Side-chain preferences of a minibinder against an XkdX family protein

The surface that the binder covers lies in the amino-terminal half of the target, an XkdX family protein. Short helices and the adjoining loops present tryptophans, tyrosines, cysteines and a phenylalanine, interspersed with polar and charged groups. The 94-residue minibinder meets this surface with its first two helices.

Target sequence: MDWFKCINNCFKWGCYTPDDVRKFVGYEKITAEQFKEITGEDFATPSEGTSGTTDGSIGSEQVN

Starting binder sequence: SLYERATEAIMKKYMSKLVKILFKGLAALEAKGAPASKAEHLEKVLLEAYDRLDAKLQALRKAGKSPAVIDRELKKEYIASKKILIREIRKALQ

The two are predicted to dock like this:
């Protein structure tokens, strides 16, 4: 069963919006690379931004 | 070619109708707060309809059938697939 073929054609025909196609990435039926191939847009997933923003206490500013 | 474009337009016509029905069902599920597995099931039902329509389109193209014959045959499959989709939506809603 070929989810990519179906979703790609439905998008090309105007039946799906990019947001509709995005749901199939969440369902794990297509990949983020396939999303870009279908819609021409990057999948704006928040999965990998800059890692390493950890909670830190507020840096000391004015210490008494 | 003109033939490929004309026969693709027929497929597009029937799939567009099925997708509109699907989206009405998905909206009703969302309004009820139904679990995501029910929406995923309905999407699978649509994919199965796509596969049946596509298989019929490809077989009719290979047999050299005219666009008018293809439209008539795809309409029969569309009607059957629409009944299945509506039944599955009703079941998912209760």
């Amino acid at each position: 069963m070929d989810w990519f073929k179906c979703i790609n054609n439905c998008f090309k025909w105007g039946c799906y919006t990019p947001d509709d196609v995005r749901k199939f990435v969440g369902y794990e039926k297509i990949t983020a690379e396939q999303f870009k191939e279908i819609t021409g847009e990057d999948f704006a997933t928040p999965s990998e931004g800059t890692s390493g923003t950890t909670d830190g206490s507020i840096g000391s500013e004015q210490v008494n | 070619s003109l033939y490929e474009r004309a026969t693709e337009a027929i497929m597009k016509k029937y799939m567009s109708k099925l997708v509109k029905i699907l989206f009405k069902g998905l909206a009703a599920l969302e309004a009820k707060g139904a679990p995501a597995s029910k929406a995923e099931h309905l999407e699978k039902v649509l994919l199965e309809a796509y596969d049946r329509l596509d298989a019929k389109l490809q077989a009719l193209r290979k047999a050299g059938k005219s666009p008018a014959v293809i439209d008539r045959e795809l309409k029969k499959e569309y009607i059957a697939s629409k009944k299945i989709l509506i039944r599955e939506i009703r079941k998912a809603l209760q």

Binder helix 1 lies against target W13, C15 and Y16, while helix 2 runs from target Y27 and K29 past W3 to K5 and N9. All structures and binding effects described here are computed, and none has been tested by experiment. Each variant is made from, and compared with, the template, meaning the best design so far. Edits always refer to binder residues.

(1) K12->I + L47->N alters both helices. Binder K12 rests on target W13, and L47 sits among target M1, D2, W3 and C6. As far as binding the target goes, the pair is predicted to be strongly detrimental. No reliable bound arrangement emerges. Placing an amide against a largely nonpolar patch is a plausible cause, although the edits cannot be separated.

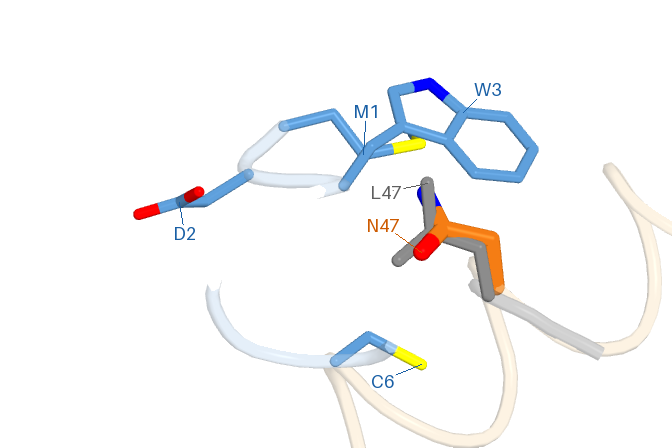
L47->N overlaid on the template pose, with the old side chain gray, the new one orange and target M1, D2, W3 and C6 blue. Here and below, any dashes link polar atoms that lie close in one sampled model; the description keeps to bonds found in a majority of the models.

(2) Y50->F removes the hydroxyl from a helix 2 tyrosine that touches target K5, C6 and W13 and hydrogen-bonds to N9. The binder bearing it is expected to stick far worse than the template. It cannot be placed on the target with confidence, which suggests that the bond to N9 matters.

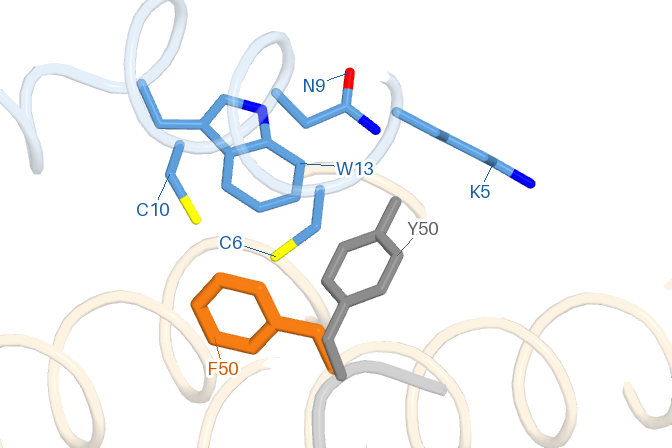
Y50->F on the template pose, beside target K5, C6, N9 and W13.

(3) L22->M + L47->E changes a helix 1 leucine that grazes target Y16 and the leucine facing target M1, D2, W3 and C6. For binding to the target, the combination is modelled as harmful, and the bound geometry is uncertain. The cost of burying a carboxylate at position 47 may be responsible, though a contribution from M22 is not excluded.

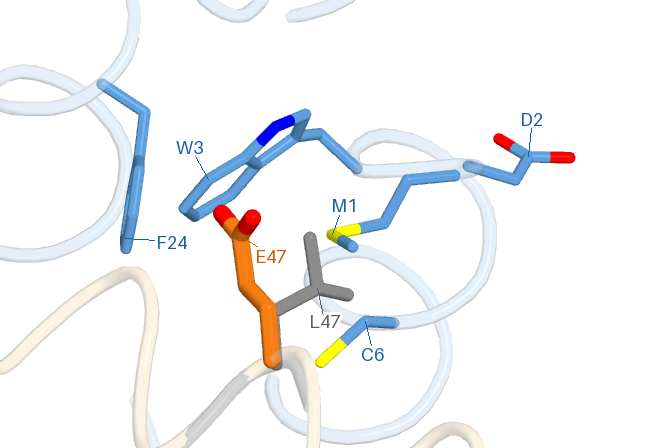
L47->E on the template pose, with target M1, D2, W3, C6 and F24.

(4) Y50->H puts a smaller, polar ring in place of the tyrosine that meets target K5, C6, N9 and W13. In terms of predicted binding, the edit is beneficial, and this variant becomes the template. H50 gives up target W13 but keeps the packing against K5 and C6 and the hydrogen bond to N9. Elsewhere, binder E40 shifts its packing from target K29 to Y27. The imidazole may satisfy N9 while fitting the site more easily.

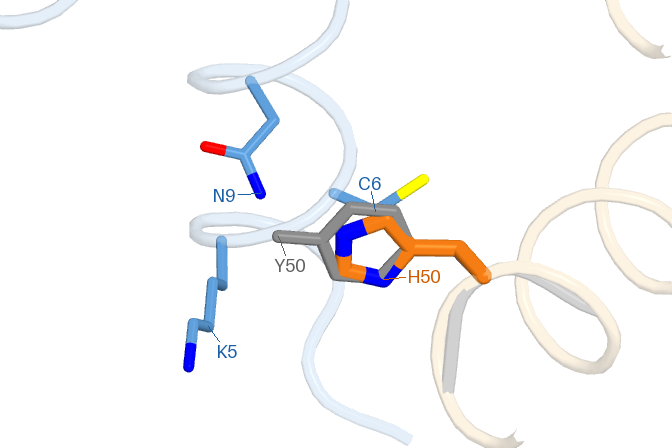
Y50->H with target K5, C6 and N9, the earlier binder overlaid on the variant's pose.

(5) A39->I + E40->K changes neighbours in helix 2. A39 only brushes target Y27, whereas E40 leans on that ring and forms a salt bridge with target K29. The resulting binder is predicted to hold the target far less well than the template, and it has no dependable pose. Repulsion between binder K40 and target K29, or crowding by isoleucine, could account for this.

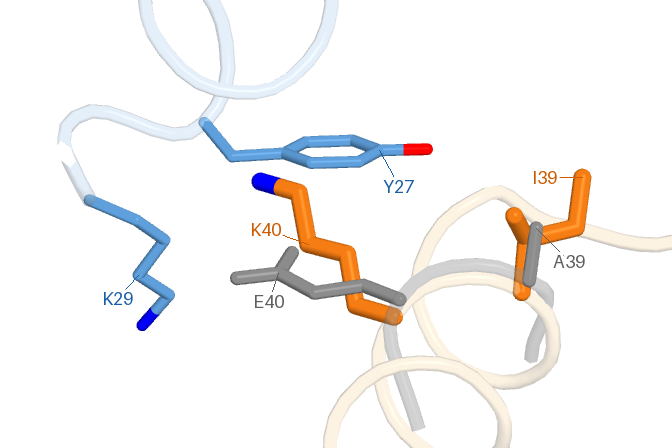
A39->I + E40->K on the template pose, near target Y27 and K29.

(6) E40->V + K44->L replaces two charged residues of helix 2 with aliphatic ones. E40 contacts target Y27 and K29, and K44 lies against target W3. For binding, the pair is computed to be beneficial, and both edits are carried forward. V40 retains Y27 without the salt bridge to K29, while L44 reaches target M1 as well as W3. Better nonpolar coverage probably outweighs the lost ion pair, but neither edit can be credited alone.

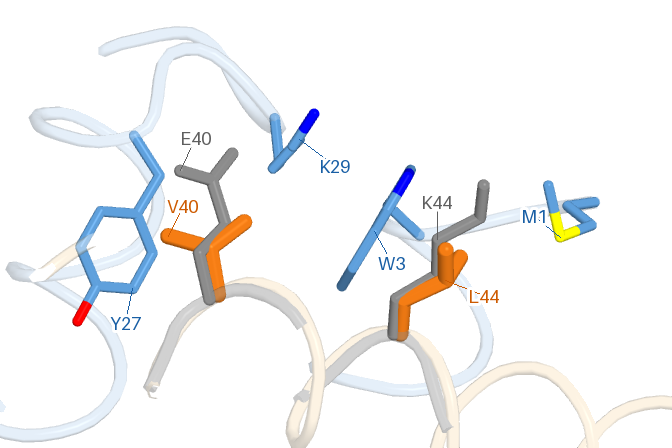
E40->V + K44->L with target M1, W3, Y27 and K29.

(7) A39->F + L44->E enlarges the alanine at the edge of target Y27 and puts a charge where leucine covers target M1 and W3. As far as modelled binding goes, the pair is highly detrimental. F39 still makes only marginal contact with Y27, and E44 keeps W3 but loses M1. The weakened nonpolar packing at position 44 seems the likelier cause.

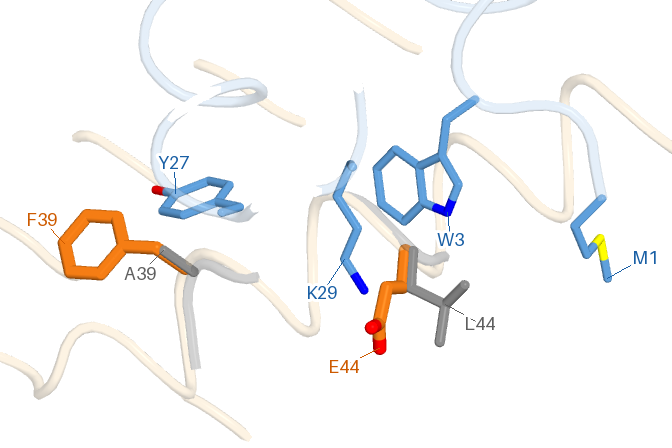
A39->F + L44->E with target M1, W3, Y27 and K29.

(8) M11->F + K12->V replaces two helix 1 residues that both lie against target W13. The binder carrying these edits is expected to stick much worse than the template, and no trustworthy complex is obtained. Long, flexible side chains may conform to the indole in a way that a rigid ring and a short branched residue cannot.

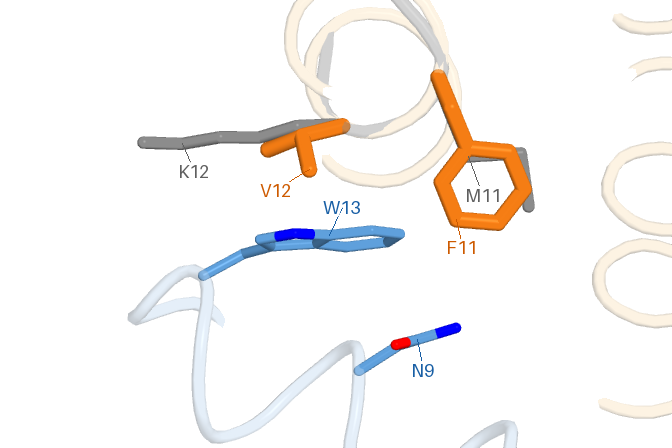
M11->F + K12->V on the template pose, with target N9 and W13.

(9) S16->G removes a helix 1 side chain that scarcely reaches target C15. For binding to the target, the edit is predicted to be inconsequential, and the template keeps its serine. G16 is similarly peripheral, so the hydroxyl appears to contribute little.

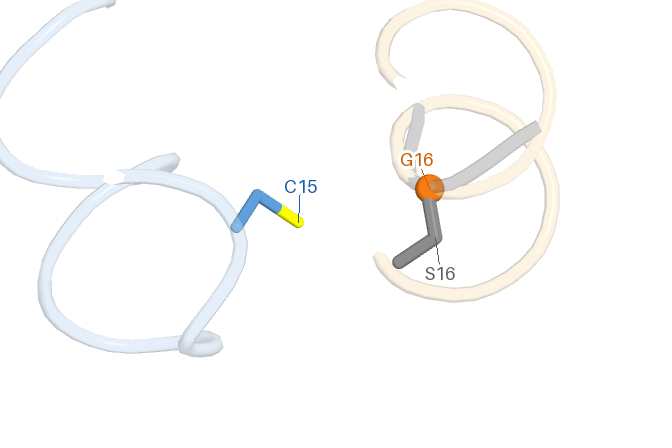
S16->G beside target C15.

(10) E8->L replaces a helix 1 glutamate that forms a salt bridge with target K12 and both touches and hydrogen-bonds to target W13. Where predicted binding is concerned, the edit is detrimental. L8 still lies against W13 but makes neither polar interaction, suggesting that packing alone does not fully serve this position.

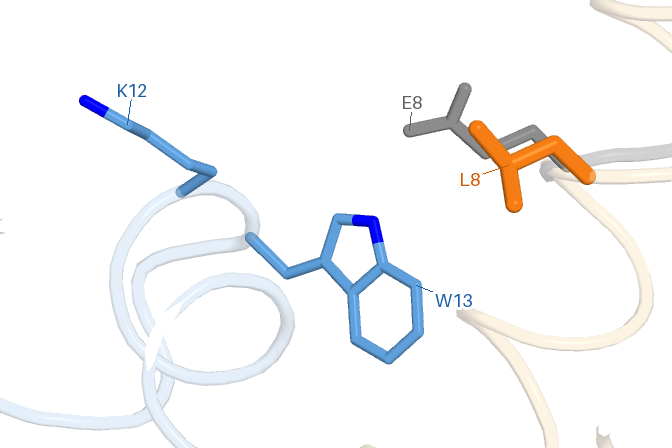
E8->L with target K12 and W13.

(11) V19->F + D54->L changes a helix 1 valine seated on target C15 and Y16 and a helix 2 aspartate paired with target K5. This binder is modelled as adhering far more weakly than the template, and its placement is unresolved. Phenylalanine may be too bulky and leucine cannot form the salt bridge, so either edit could be responsible.

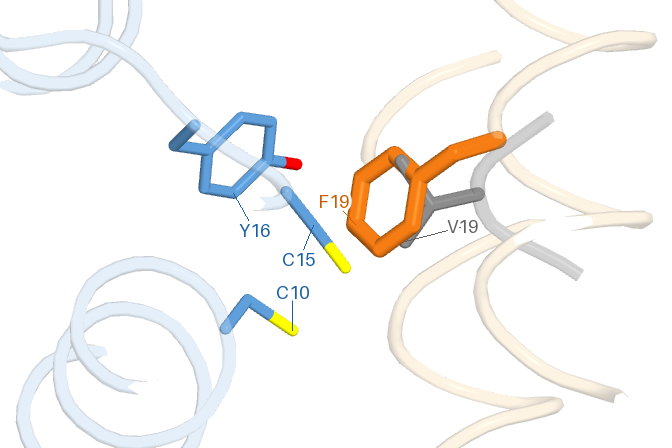
V19->F with target C10, C15 and Y16.

(12) E43->W replaces a helix 2 glutamate that lies along target W3 and F24 and hydrogen-bonds to target Y16. For binding, the edit is computed to be very harmful, leaving no well-defined complex. Despite the aromatic surroundings, an indole probably lacks room here, and it cannot accept a hydrogen bond as the carboxylate does.

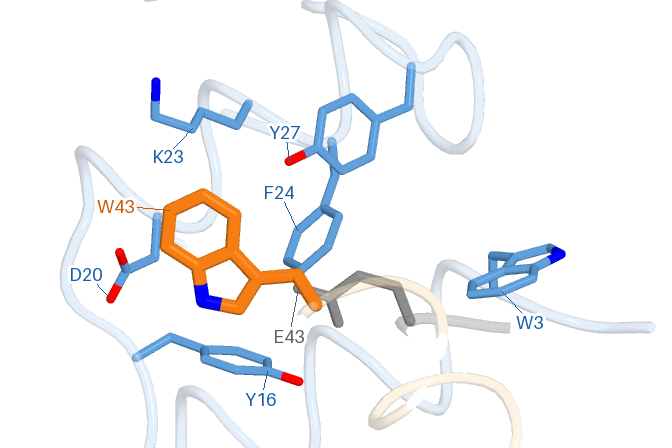
E43->W among target W3, Y16, D20, K23, F24 and Y27.

(13) L47->Q changes only the leucine that contacts target M1, W3 and C6. As far as binding goes, the predicted effect is severely detrimental, and the binder finds no convincing pose. With no accompanying edit, this result supports the inference from the asparagine and glutamate variants that the site disfavors polar side chains.

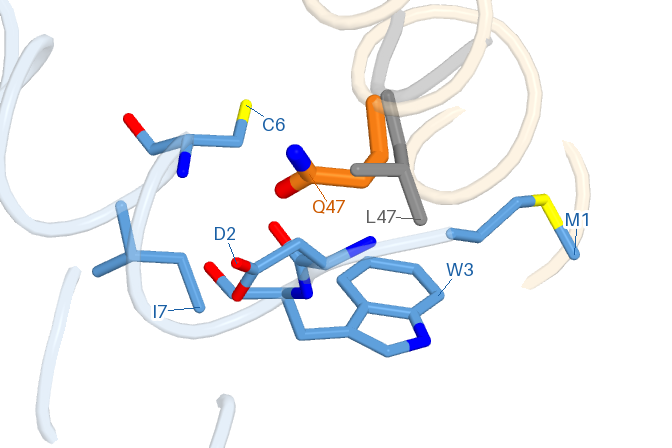
L47->Q on the template pose, with target M1, D2, W3, C6 and I7.

(14) M11->W places a large ring system where methionine touches target W13. The binder bearing it is expected to stick far worse than the template, and its contacts cannot be reliably assigned. Together with variant 8, this suggests that position 11 accommodates a slender chain more readily than an aromatic one.

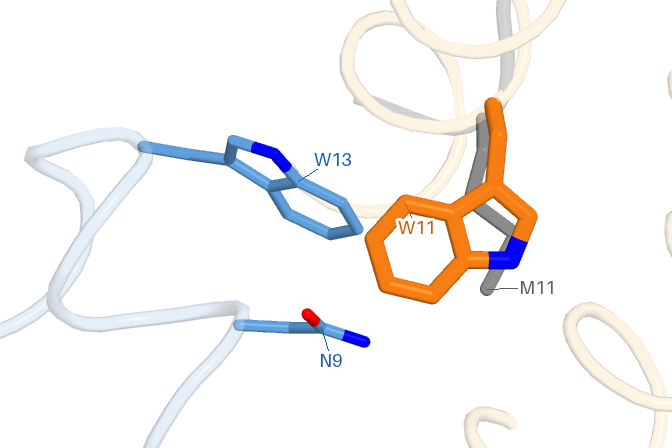
M11->W on the template pose, with target N9 and W13.

(15) V19->M lengthens the side chain that rests on target C15 and Y16. For binding to the target, the edit is modelled as highly harmful. M19 keeps those partners and also reaches target C10, so the contacts do not explain the result. A preference for a compact residue would fit both this variant and the earlier one containing F19.

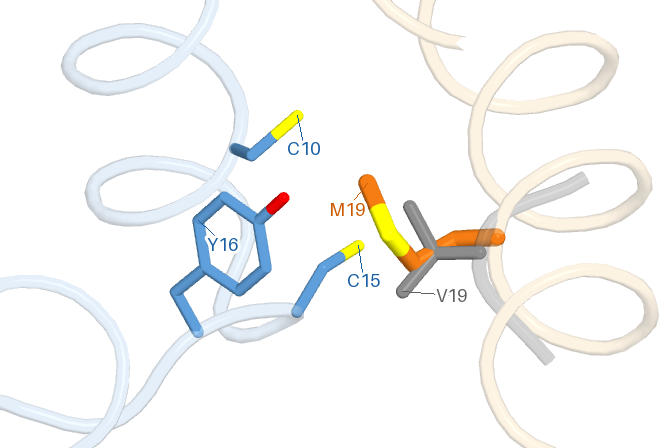
V19->M with target C10, C15 and Y16.

(16) A31->K adds a charge at a helix 1 position that has no persistent contact with the target. In terms of computed binding, the edit is neutral, and it is not retained. K31 likewise has no steady partner and presumably faces solvent.

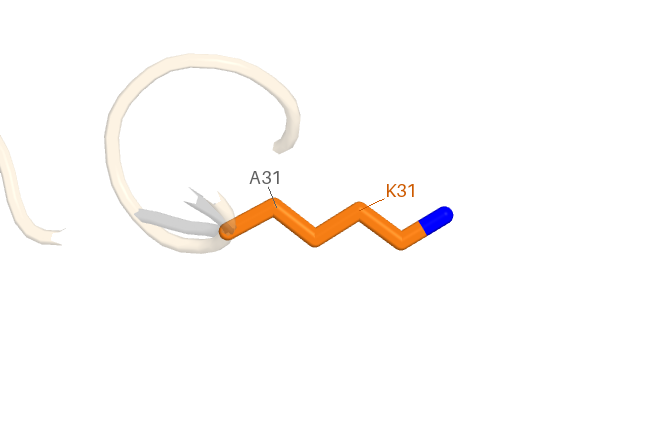
A31->K, with no target residue near enough to be drawn.

(17) H50->F substitutes a nonpolar ring for the histidine that touches target K5 and C6 and hydrogen-bonds to N9. The edited binder is predicted to hold on much less well than the template, with no credible docked structure. Phenylalanine thus fares poorly in place of either tyrosine or histidine, strengthening the inference that target N9 needs a hydrogen-bonding partner.

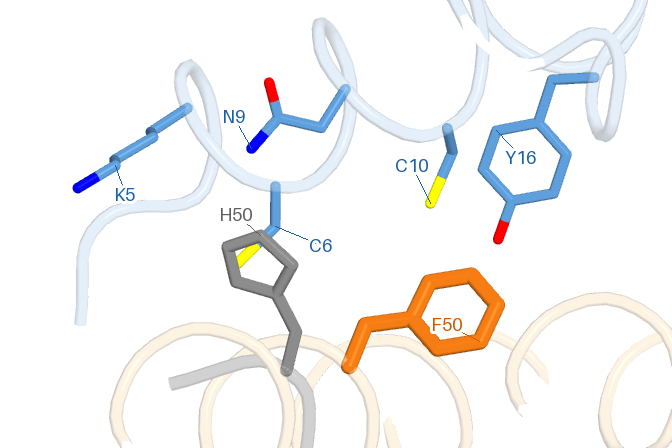
H50->F with target K5, C6, N9, C10 and Y16.

(18) L47->V shortens the aliphatic side chain facing target M1, W3 and C6. For binding to the target, the edit is predicted to be beneficial, and it enters the template. V47 keeps the same partners, and binder D51 now settles against target M1. The smaller residue may let helix 2 sit closer to the target's amino terminus while keeping the site nonpolar.

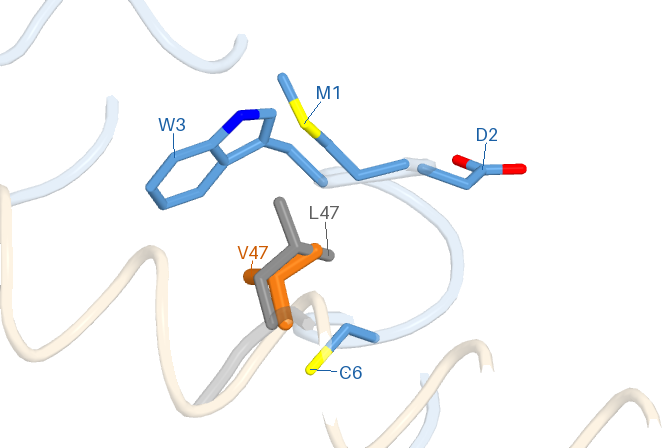
L47->V with target M1, D2, W3 and C6.

(19) E8->D shortens the acidic side chain that engages target K12 and W13. As far as modelled binding goes, the edit is neutral, and the template is unchanged. D8 loses the salt bridge to target K12 but preserves the packing and hydrogen bond with W13. Comparison with E8->L suggests that this hydrogen bond matters more than the ion pair.

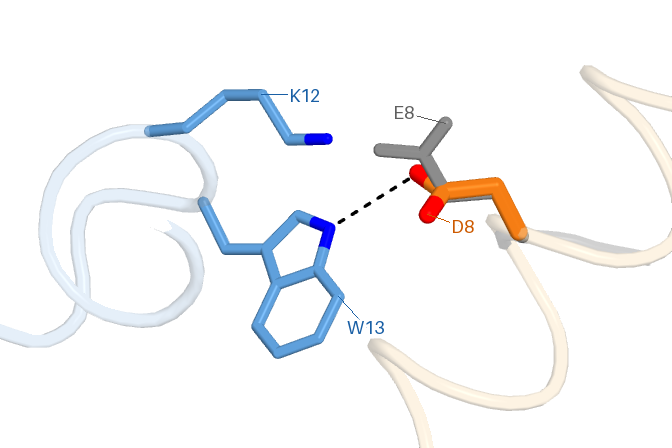
E8->D with target K12 and W13.

The best design overall is variant 18, which carries E40->V + K44->L + L47->V + Y50->H. It is predicted to bind far better than the starting design, and its interface is modelled with confidence.

Final binder sequence: SLYERATEAIMKKYMSKLVKILFKGLAALEAKGAPASKAVHLELVLVEAHDRLDAKLQALRKAGKSPAVIDRELKKEYIASKKILIREIRKALQ

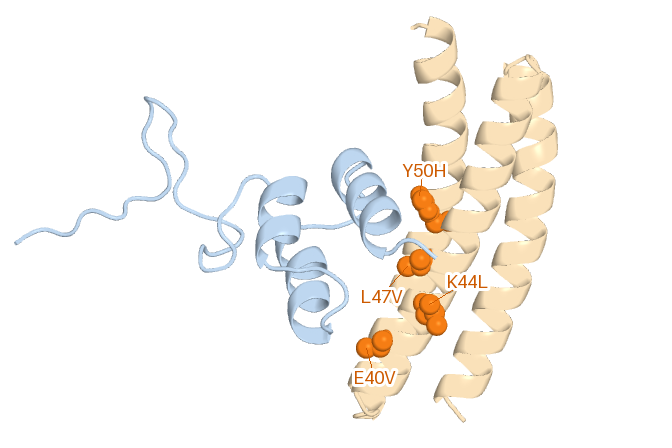
The whole final complex, with the target pale blue, the binder pale orange and the side chains that differ from the start as orange spheres.

Along binder helix 2, the predictions favor an aliphatic stripe of modest size: V40 on target Y27, L44 on target M1 and W3, and V47 on target M1, W3 and C6. The gain from V40 and L44 is established only for the pair. Position 50 appears to need a hydrogen bond to target N9, with histidine preferred to tyrosine. Binder E43, D51 and D54 complete this side of the model by bonding to target Y16, the D2 backbone and K5, respectively, although no variant isolates the last two.

On helix 1, the favored design surrounds target W13 with binder M11, K12 and M15 and an acidic residue at position 8, where glutamate and aspartate serve about equally. The compact V19 covers target C15 and Y16, and binder F23 also meets Y16. Positions 16 and 31 are indifferent to the edits examined.

The predictions argue against polar residues at position 47, phenylalanine at 50, leucine at 8, and larger side chains at 11, 19 and 43. Lysine at 40 and glutamate at 44 are also suspect, though each appears only alongside added bulk at 39. Although this target surface is rich in aromatic rings, the modelled preference is for closely fitting aliphatic residues and well-placed hydrogen bonds over further aromatic bulk.